User: The target is the toxin YoeB: MSERKLAWTDEAWKDYIYWQSQDKKTLKRINKLIKETKSLPFEGIGKPEPLKENLSGFWSRRIDDTNRLVYAVDDDYLTIISCRYHYQL
The starting nanobody, numbered sequentially along its chain, is: EVQLVESGGGVVQPGGSLRLSCAASGFTDDFAIMSWVRQAPGKGPEWVSSILVRDGIILYADSVKGRFTISRDNSKNTLYLQMNSLRPEDTALYYCAKYDLYSGQRIYSSQGTLVTVSS

Folding the sequences together gives this model.
Amino acid sequence: MSERKLAWTDEAWKDYIYWQSQDKKTLKRINKLIKETKSLPFEGIGKPEPLKENLSGFWSRRIDDTNRLVYAVDDDYLTIISCRYHYQL
Amino acid sequence: EVQLVESGGGVVQPGGSLRLSCAASGFTDDFAIMSWVRQAPGKGPEWVSSILVRDGIILYADSVKGRFTISRDNSKNTLYLQMNSLRPEDTALYYCAKYDLYSGQRIYSSQGTLVTVSS
């Protein structure tokens, strides 16, 4: 089974660069989540869950109390949408 | 407040086409996912298609790939769904939704427009 290619929105890339300069521990956590998501997009660490019930192509995994990895999955790509911030409404 | 108003539903024969529109109004953040969602009688919501507003990245559910096309007119803040080769199983209430990724991930939904595919 070939792994999906990795893509980034501009916001996700900005978030990722932020962590490179601000918090290496969080960056390592994000890297671990992305690696696992490429092979197991719906299971594993960070309690993966659909972003919302009616957005089933979009998922969220927990980075920490404040931050989430938000991503989309199709047959060809894992697209990172953001990796900083998150509030439950 | 953001409001979403959809239009374009109706009754069509199998194999037919229909184009849905969803106009957004109010102040909105454009770091957002805009989506079409449908709900058939007696079933839960089913995601149909999405577009990431800033990046233009488009996703489709497998059940509609090759038949439906999502698009957006940025100048009119309007989302479209072109539905071709319609089947009876596409019969559903169709609504649009906007998920604002900055604003604490709030979701806004329209009320829905009925699409009926039958002979």

Model: Every structure and effect on binding here is a computed prediction, presumably a reasonable guess, but not a measurement.

User: What do L59Y and Y102H do to the binder?

Model: Together they are predicted to improve binding. Tyr59 keeps the leucine's contacts with target Phe58 and Ala72 and also reaches Asp74. His102 gives up the tyrosine's hydrogen bond to target Glu11 and only grazes Tyr87. Elsewhere, binder Tyr95 gains a hydrogen bond to target Asn54. The broader ring at 59 may help, though neither change is isolated. This candidate becomes the parent.

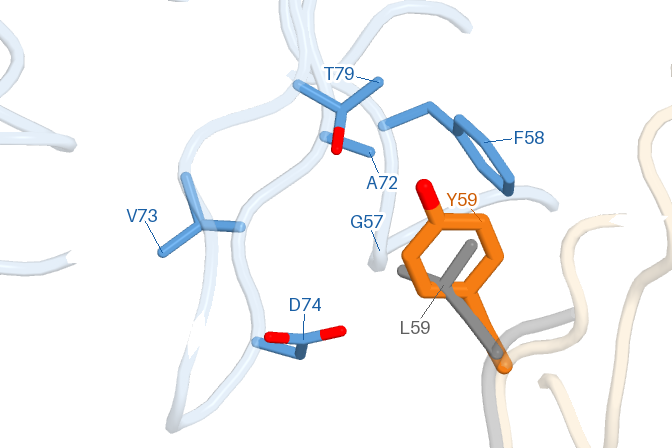
L59Y is shown near target Phe58, Ala72 and Asp74, with the old side chain gray, the new one orange and target residues blue. Here and below, any dashes link polar atoms that lie close in one sampled model; the text counts only contacts that most of the models share.

User: What about S35T with G104N?

Model: Predicted binding is about the same, so the parent stays. Thr35 rests against target Leu55, which serine only brushes, while Asn104 loses glycine's backbone hydrogen bond with target Tyr87. The effects may cancel, or both may be small.

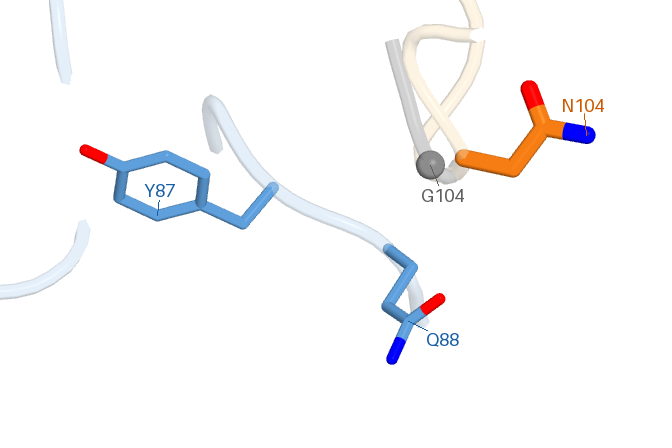
G104N is shown with target Tyr87 and Gln88.

User: And L101I?

Model: It leaves predicted binding essentially level and is not kept. Leucine lies against target Ile81, whereas isoleucine only skims Ile81 and Ser82. New hydrogen bonds from binder His102 to target Ser82 and the Arg84 backbone may compensate.

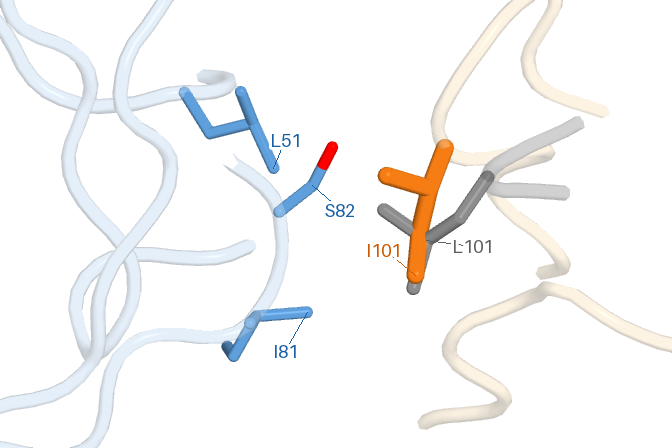
L101I appears beside target Ile81 and Ser82.

User: How do R54N and Q105T fare?

Model: The pair brings a predicted loss. Binder position 54 loses its salt bridge to target Glu11. Thr105 touches target Gln88, but glutamine's packing and backbone hydrogen bond with target Tyr87 disappear. Either missing link could be responsible.

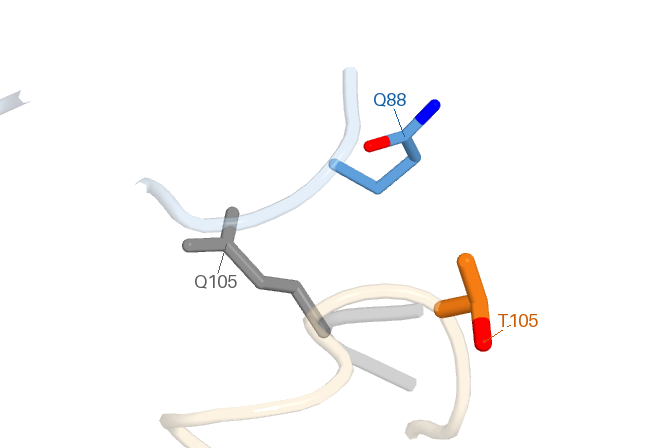
Q105T is shown near target Gln88, with the old binder laid onto the new pose.

User: What happens with F31H and Y59R?

Model: They are predicted to impair binding. His31 stays against target Glu11 but lacks phenylalanine's hydrophobic contact with Ile81. Arg59 trades contact with target Asp74 for hydrogen bonds to the Gly57 and Val73 backbone. Binder Ser50 and Leu52 also leave target Phe58, so the new bonds may not repay the lost packing.

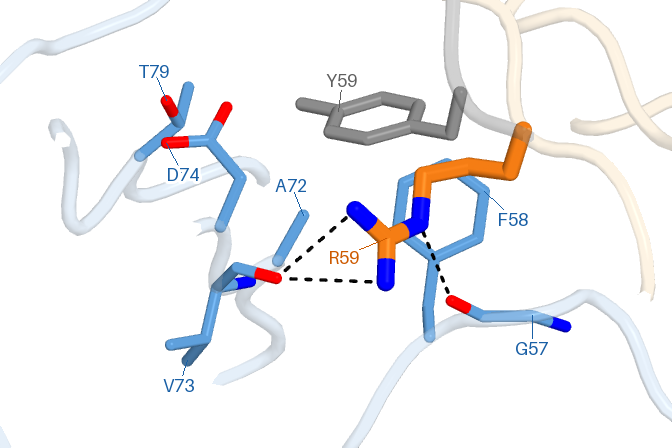
Y59R is drawn with target Gly57, Phe58, Ala72 and Val73.

User: What about I33M plus L101W?

Model: This is a large predicted loss. In the parent, Ile33 meets target Phe58 and Leu101 meets target Ile81. The candidate cannot be placed reliably, so crowding by the longer methionine or bulkier tryptophan is only a guess.

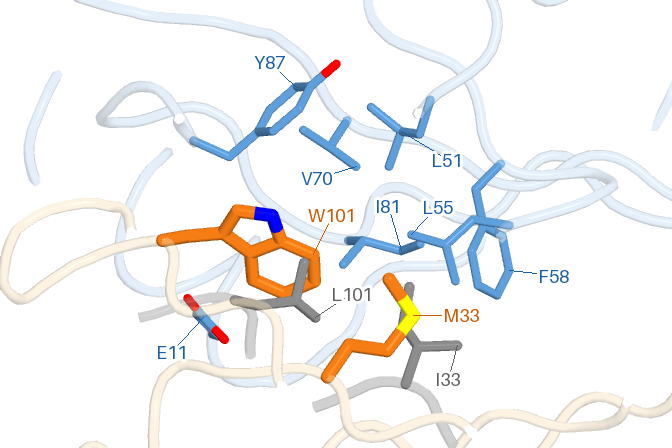
I33M and L101W are shown with target Leu55, Phe58 and Ile81.

User: And S50K with Y59R?

Model: Binding is predicted to suffer greatly. Ser50 sits against target Phe58, whereas Lys50 reaches Ser56 and hydrogen bonds to the target backbone at Glu53 and Asn54. Arg59 again bonds to the target backbone. The binder shifts and its Trp47 leaves target Leu55, perhaps because the long, charged side chains fit the original pose poorly.

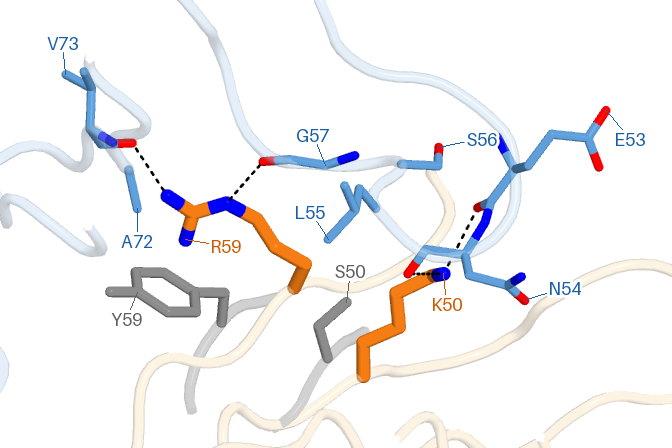
S50K and Y59R appear with target Glu53, Asn54, Gly57 and Val73.

User: What do S50M and Y59H give?

Model: They give a large predicted loss. Met50 retains contact with target Phe58, while His59 leaves that ring and hydrogen bonds to target Asp74 and Thr79. The pose moves, again parting binder Trp47 from target Leu55. Space at 50 may be limited, but the paired change clouds that reading.

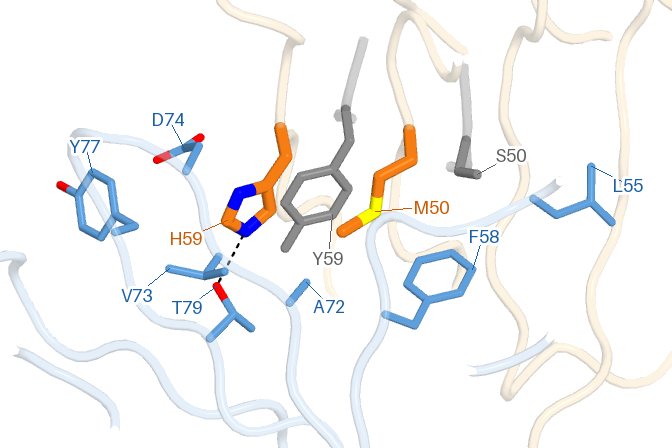
S50M and Y59H are drawn with target Phe58, Asp74 and Thr79.

User: How about S50V and G104D?

Model: These are predicted to impair binding severely. The parent's small Ser50 and Gly104 meet target Phe58 and the Tyr87 backbone, respectively. No dependable pose emerges for the candidate, so contacts cannot show which replacement matters.

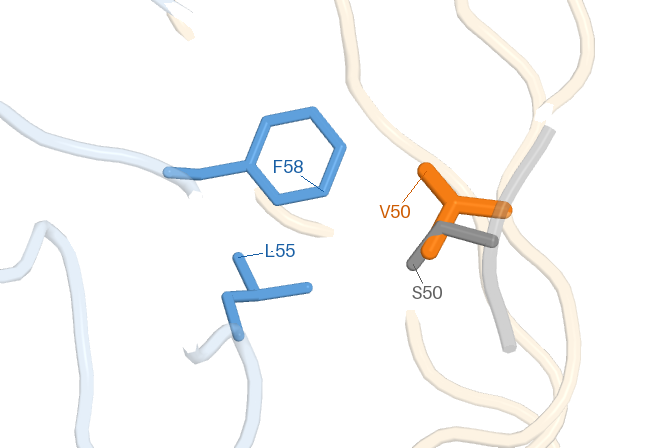
S50V is shown beside target Leu55 and Phe58.

User: What does L101T do?

Model: It causes a large predicted loss. Threonine only grazes target Ile81 and Ser82. The binder shifts, losing its Phe31 contact with target Ile81 and its Arg54 salt bridge to target Glu11. Isoleucine is similarly branched and touches just as lightly, yet is tolerated, so threonine's polarity or smaller size is the likelier problem.

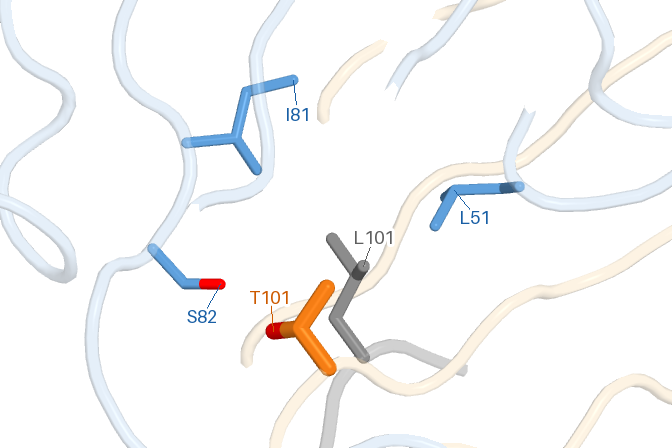
L101T appears near target Leu51, Ile81 and Ser82.

User: And R54G with G104A?

Model: That combination is predicted to impair binding. Neither new residue holds a lasting contact, so the salt bridge to target Glu11 and the backbone hydrogen bond with target Tyr87 both vanish. The Asn104 candidate loses the same hydrogen bond at no net cost, which tentatively points to the missing arginine.

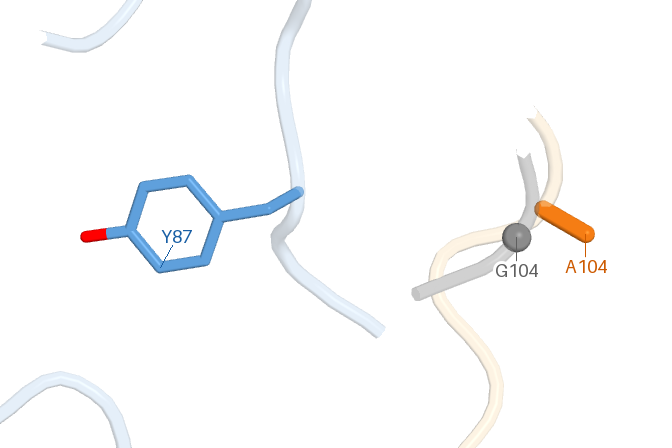
G104A is drawn beside target Tyr87.

User: What about S35F?

Model: This change is a predicted gain. Phenylalanine settles against target Leu55, which serine scarcely reaches, and binder Ile33 now meets that leucine too. Binder Trp47 moves from target Leu55 to Ser56. Covering the leucine with a large hydrophobic ring plausibly outweighs the lost salt bridge between binder Lys65 and target Asp75. This candidate is the new parent.

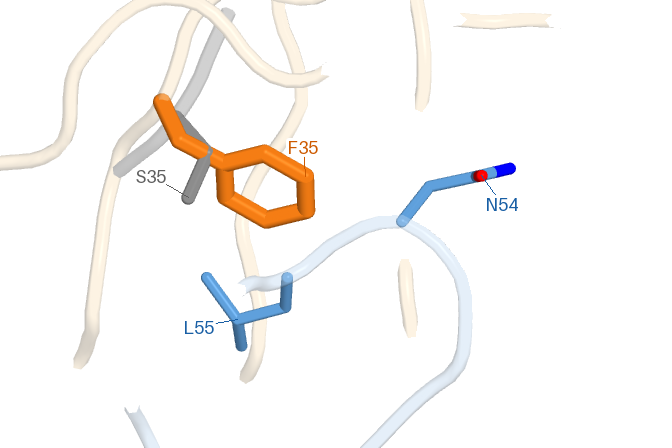
S35F is shown with target Asn54 and Leu55.

User: How does L52Y fare?

Model: It is predicted to impair binding sharply. Tyrosine keeps leucine's contacts with target Phe58 and Ile81 and adds Thr9, but binder Phe31 loses target Ile81 and Ser82. The larger ring may gain its contact by displacing a useful neighbor.

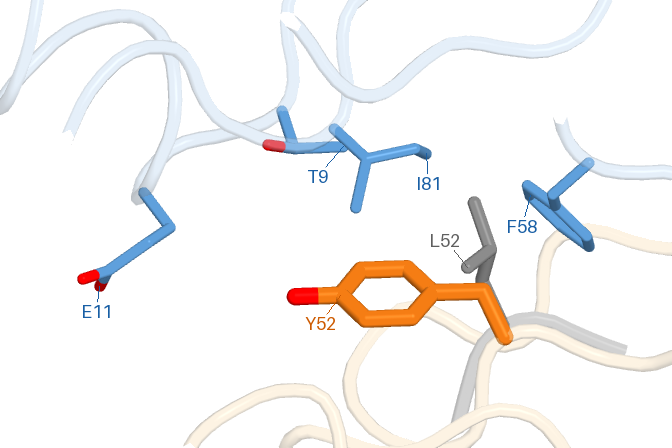
L52Y appears among target Thr9, Phe58 and Ile81.

User: What happens with I33D?

Model: A large predicted loss follows, with no trustworthy pose. The parent's Ile33 spans target Leu55 and Phe58. Aspartate would put a charge against these nonpolar side chains, where shedding its water is probably costly.

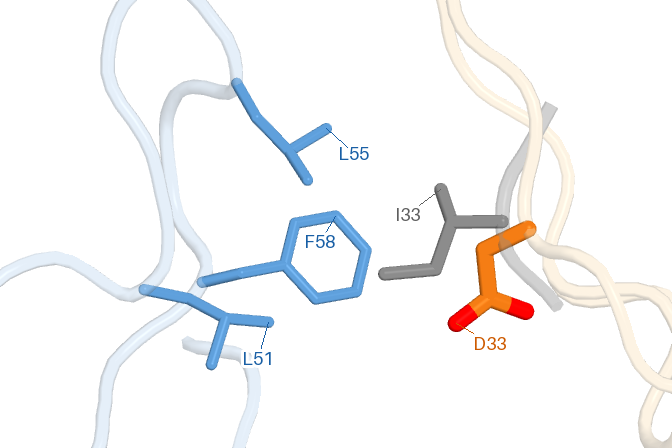
I33D is laid onto the parent's pose near target Leu55 and Phe58.

User: And F31N with L101W?

Model: The predicted loss is large. Phe31 covers target Glu11, Ile81 and Ser82, while asparagine merely brushes Glu11. Trp101 keeps target Ile81 and adds Ser82, but binder Arg54 ends up near the like charge of target Lys14. Losing the ring at 31 may matter, although both Trp101 candidates fare badly.

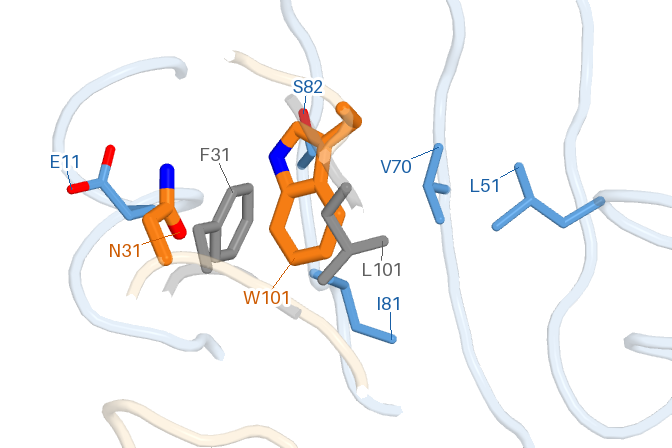
F31N and L101W are drawn with target Glu11, Ile81 and Ser82.

User: What does I33L do?

Model: It is predicted to impair binding greatly. Leucine keeps target Phe58 but exchanges Leu55 for Ser56, and binder Ser50 and Leu52 both lose Phe58. Leucine matches isoleucine in size and hydrophobic character, so the shape of the branching appears important here.

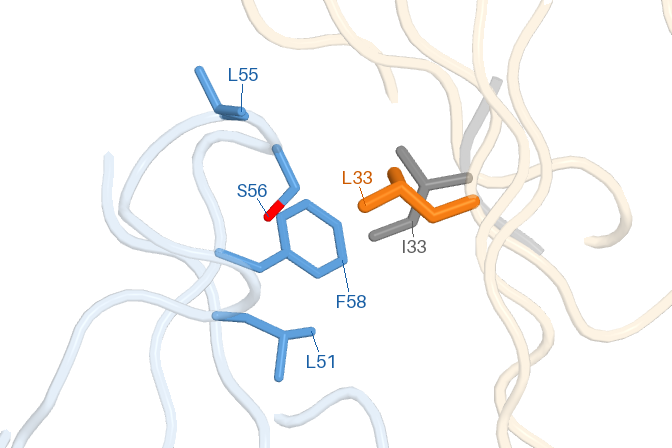
I33L is shown near target Leu55, Ser56 and Phe58.

User: How about D55S?

Model: The result is a large predicted loss. Binder Asp55 rests on target Thr9, close to the negative Asp10. Serine removes that possible repulsion but hardly reaches Thr9, and binder Ile33 and Ser50 lose target Leu55 and Phe58, respectively. Aspartate may help hold its loop in place.

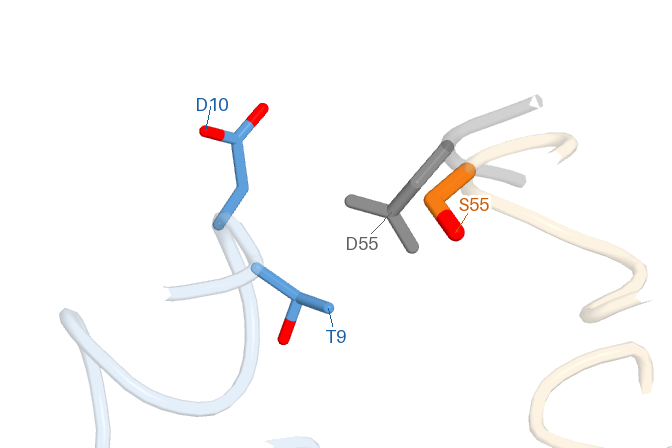
D55S appears beside target Thr9 and Asp10.

User: And D55L?

Model: This too is predicted to impair binding severely. Leucine replaces the charge beside target Thr9 and Asp10 with a nonpolar group, but the candidate's placement is too uncertain for contacts to explain the result.

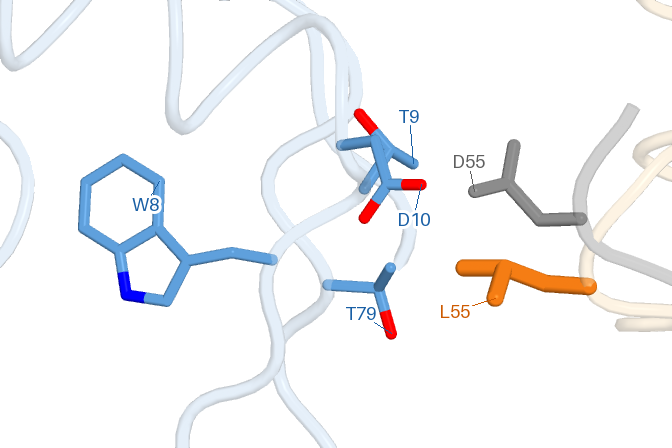
D55L is drawn with target Trp8, Thr9 and Asp10.

User: What about F35L?

Model: It is a predicted loss, so Phe35 stays. Both side chains lie against target Leu55, and the contacts alone do not explain the difference. The broader aromatic face may fill the space better.

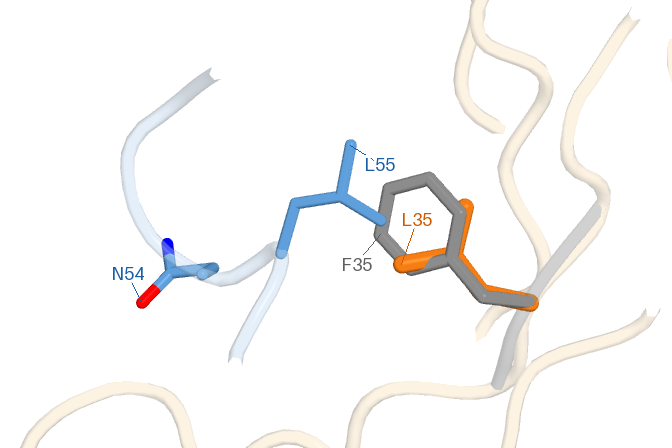
F35L is shown beside target Asn54 and Leu55.

User: Which design is best overall?

Model: The parent carrying S35F, L59Y and Y102H is best, with a confidently modelled interface and a large predicted gain over the start.

Its sequence is: EVQLVESGGGVVQPGGSLRLSCAASGFTDDFAIMFWVRQAPGKGPEWVSSILVRDGIIYYADSVKGRFTISRDNSKNTLYLQMNSLRPEDTALYYCAKYDLHSGQRIYSSQGTLVTVSS

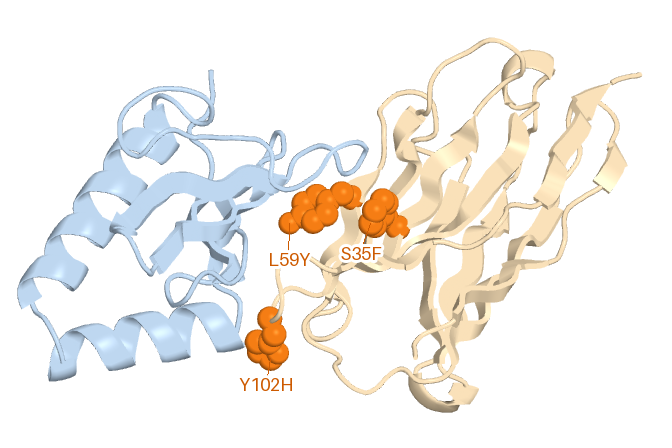
The whole final complex is shown with the target pale blue, the binder pale orange and side chains that differ from the start as orange spheres.

User: What does this target want from a binder?

Model: The predictions favor closely fitted hydrophobic cover for target Leu55, Phe58 and Ile81. On the binder, that means an aromatic Phe35, isoleucine specifically at 33, leucine at 52, and leucine or isoleucine at 101. They also favor binder Asp55 beside target Thr9, despite the nearby negative charge.

With less certainty, because the evidence comes from paired changes, they favor binder rings at Phe31 and Tyr59, a small Ser50, and a positive Arg54 facing target Glu11. Binder Tyr99 covers target Leu51, Lys52 and Leu55, while binder Gln105 holds the target's Tyr87 backbone, though neither is changed alone.

The predictions argue against a charge at binder position 33, a small polar residue at 101, extra bulk at 52 and probably 50, and hydrogen bonds gained at the expense of packing around target Phe58.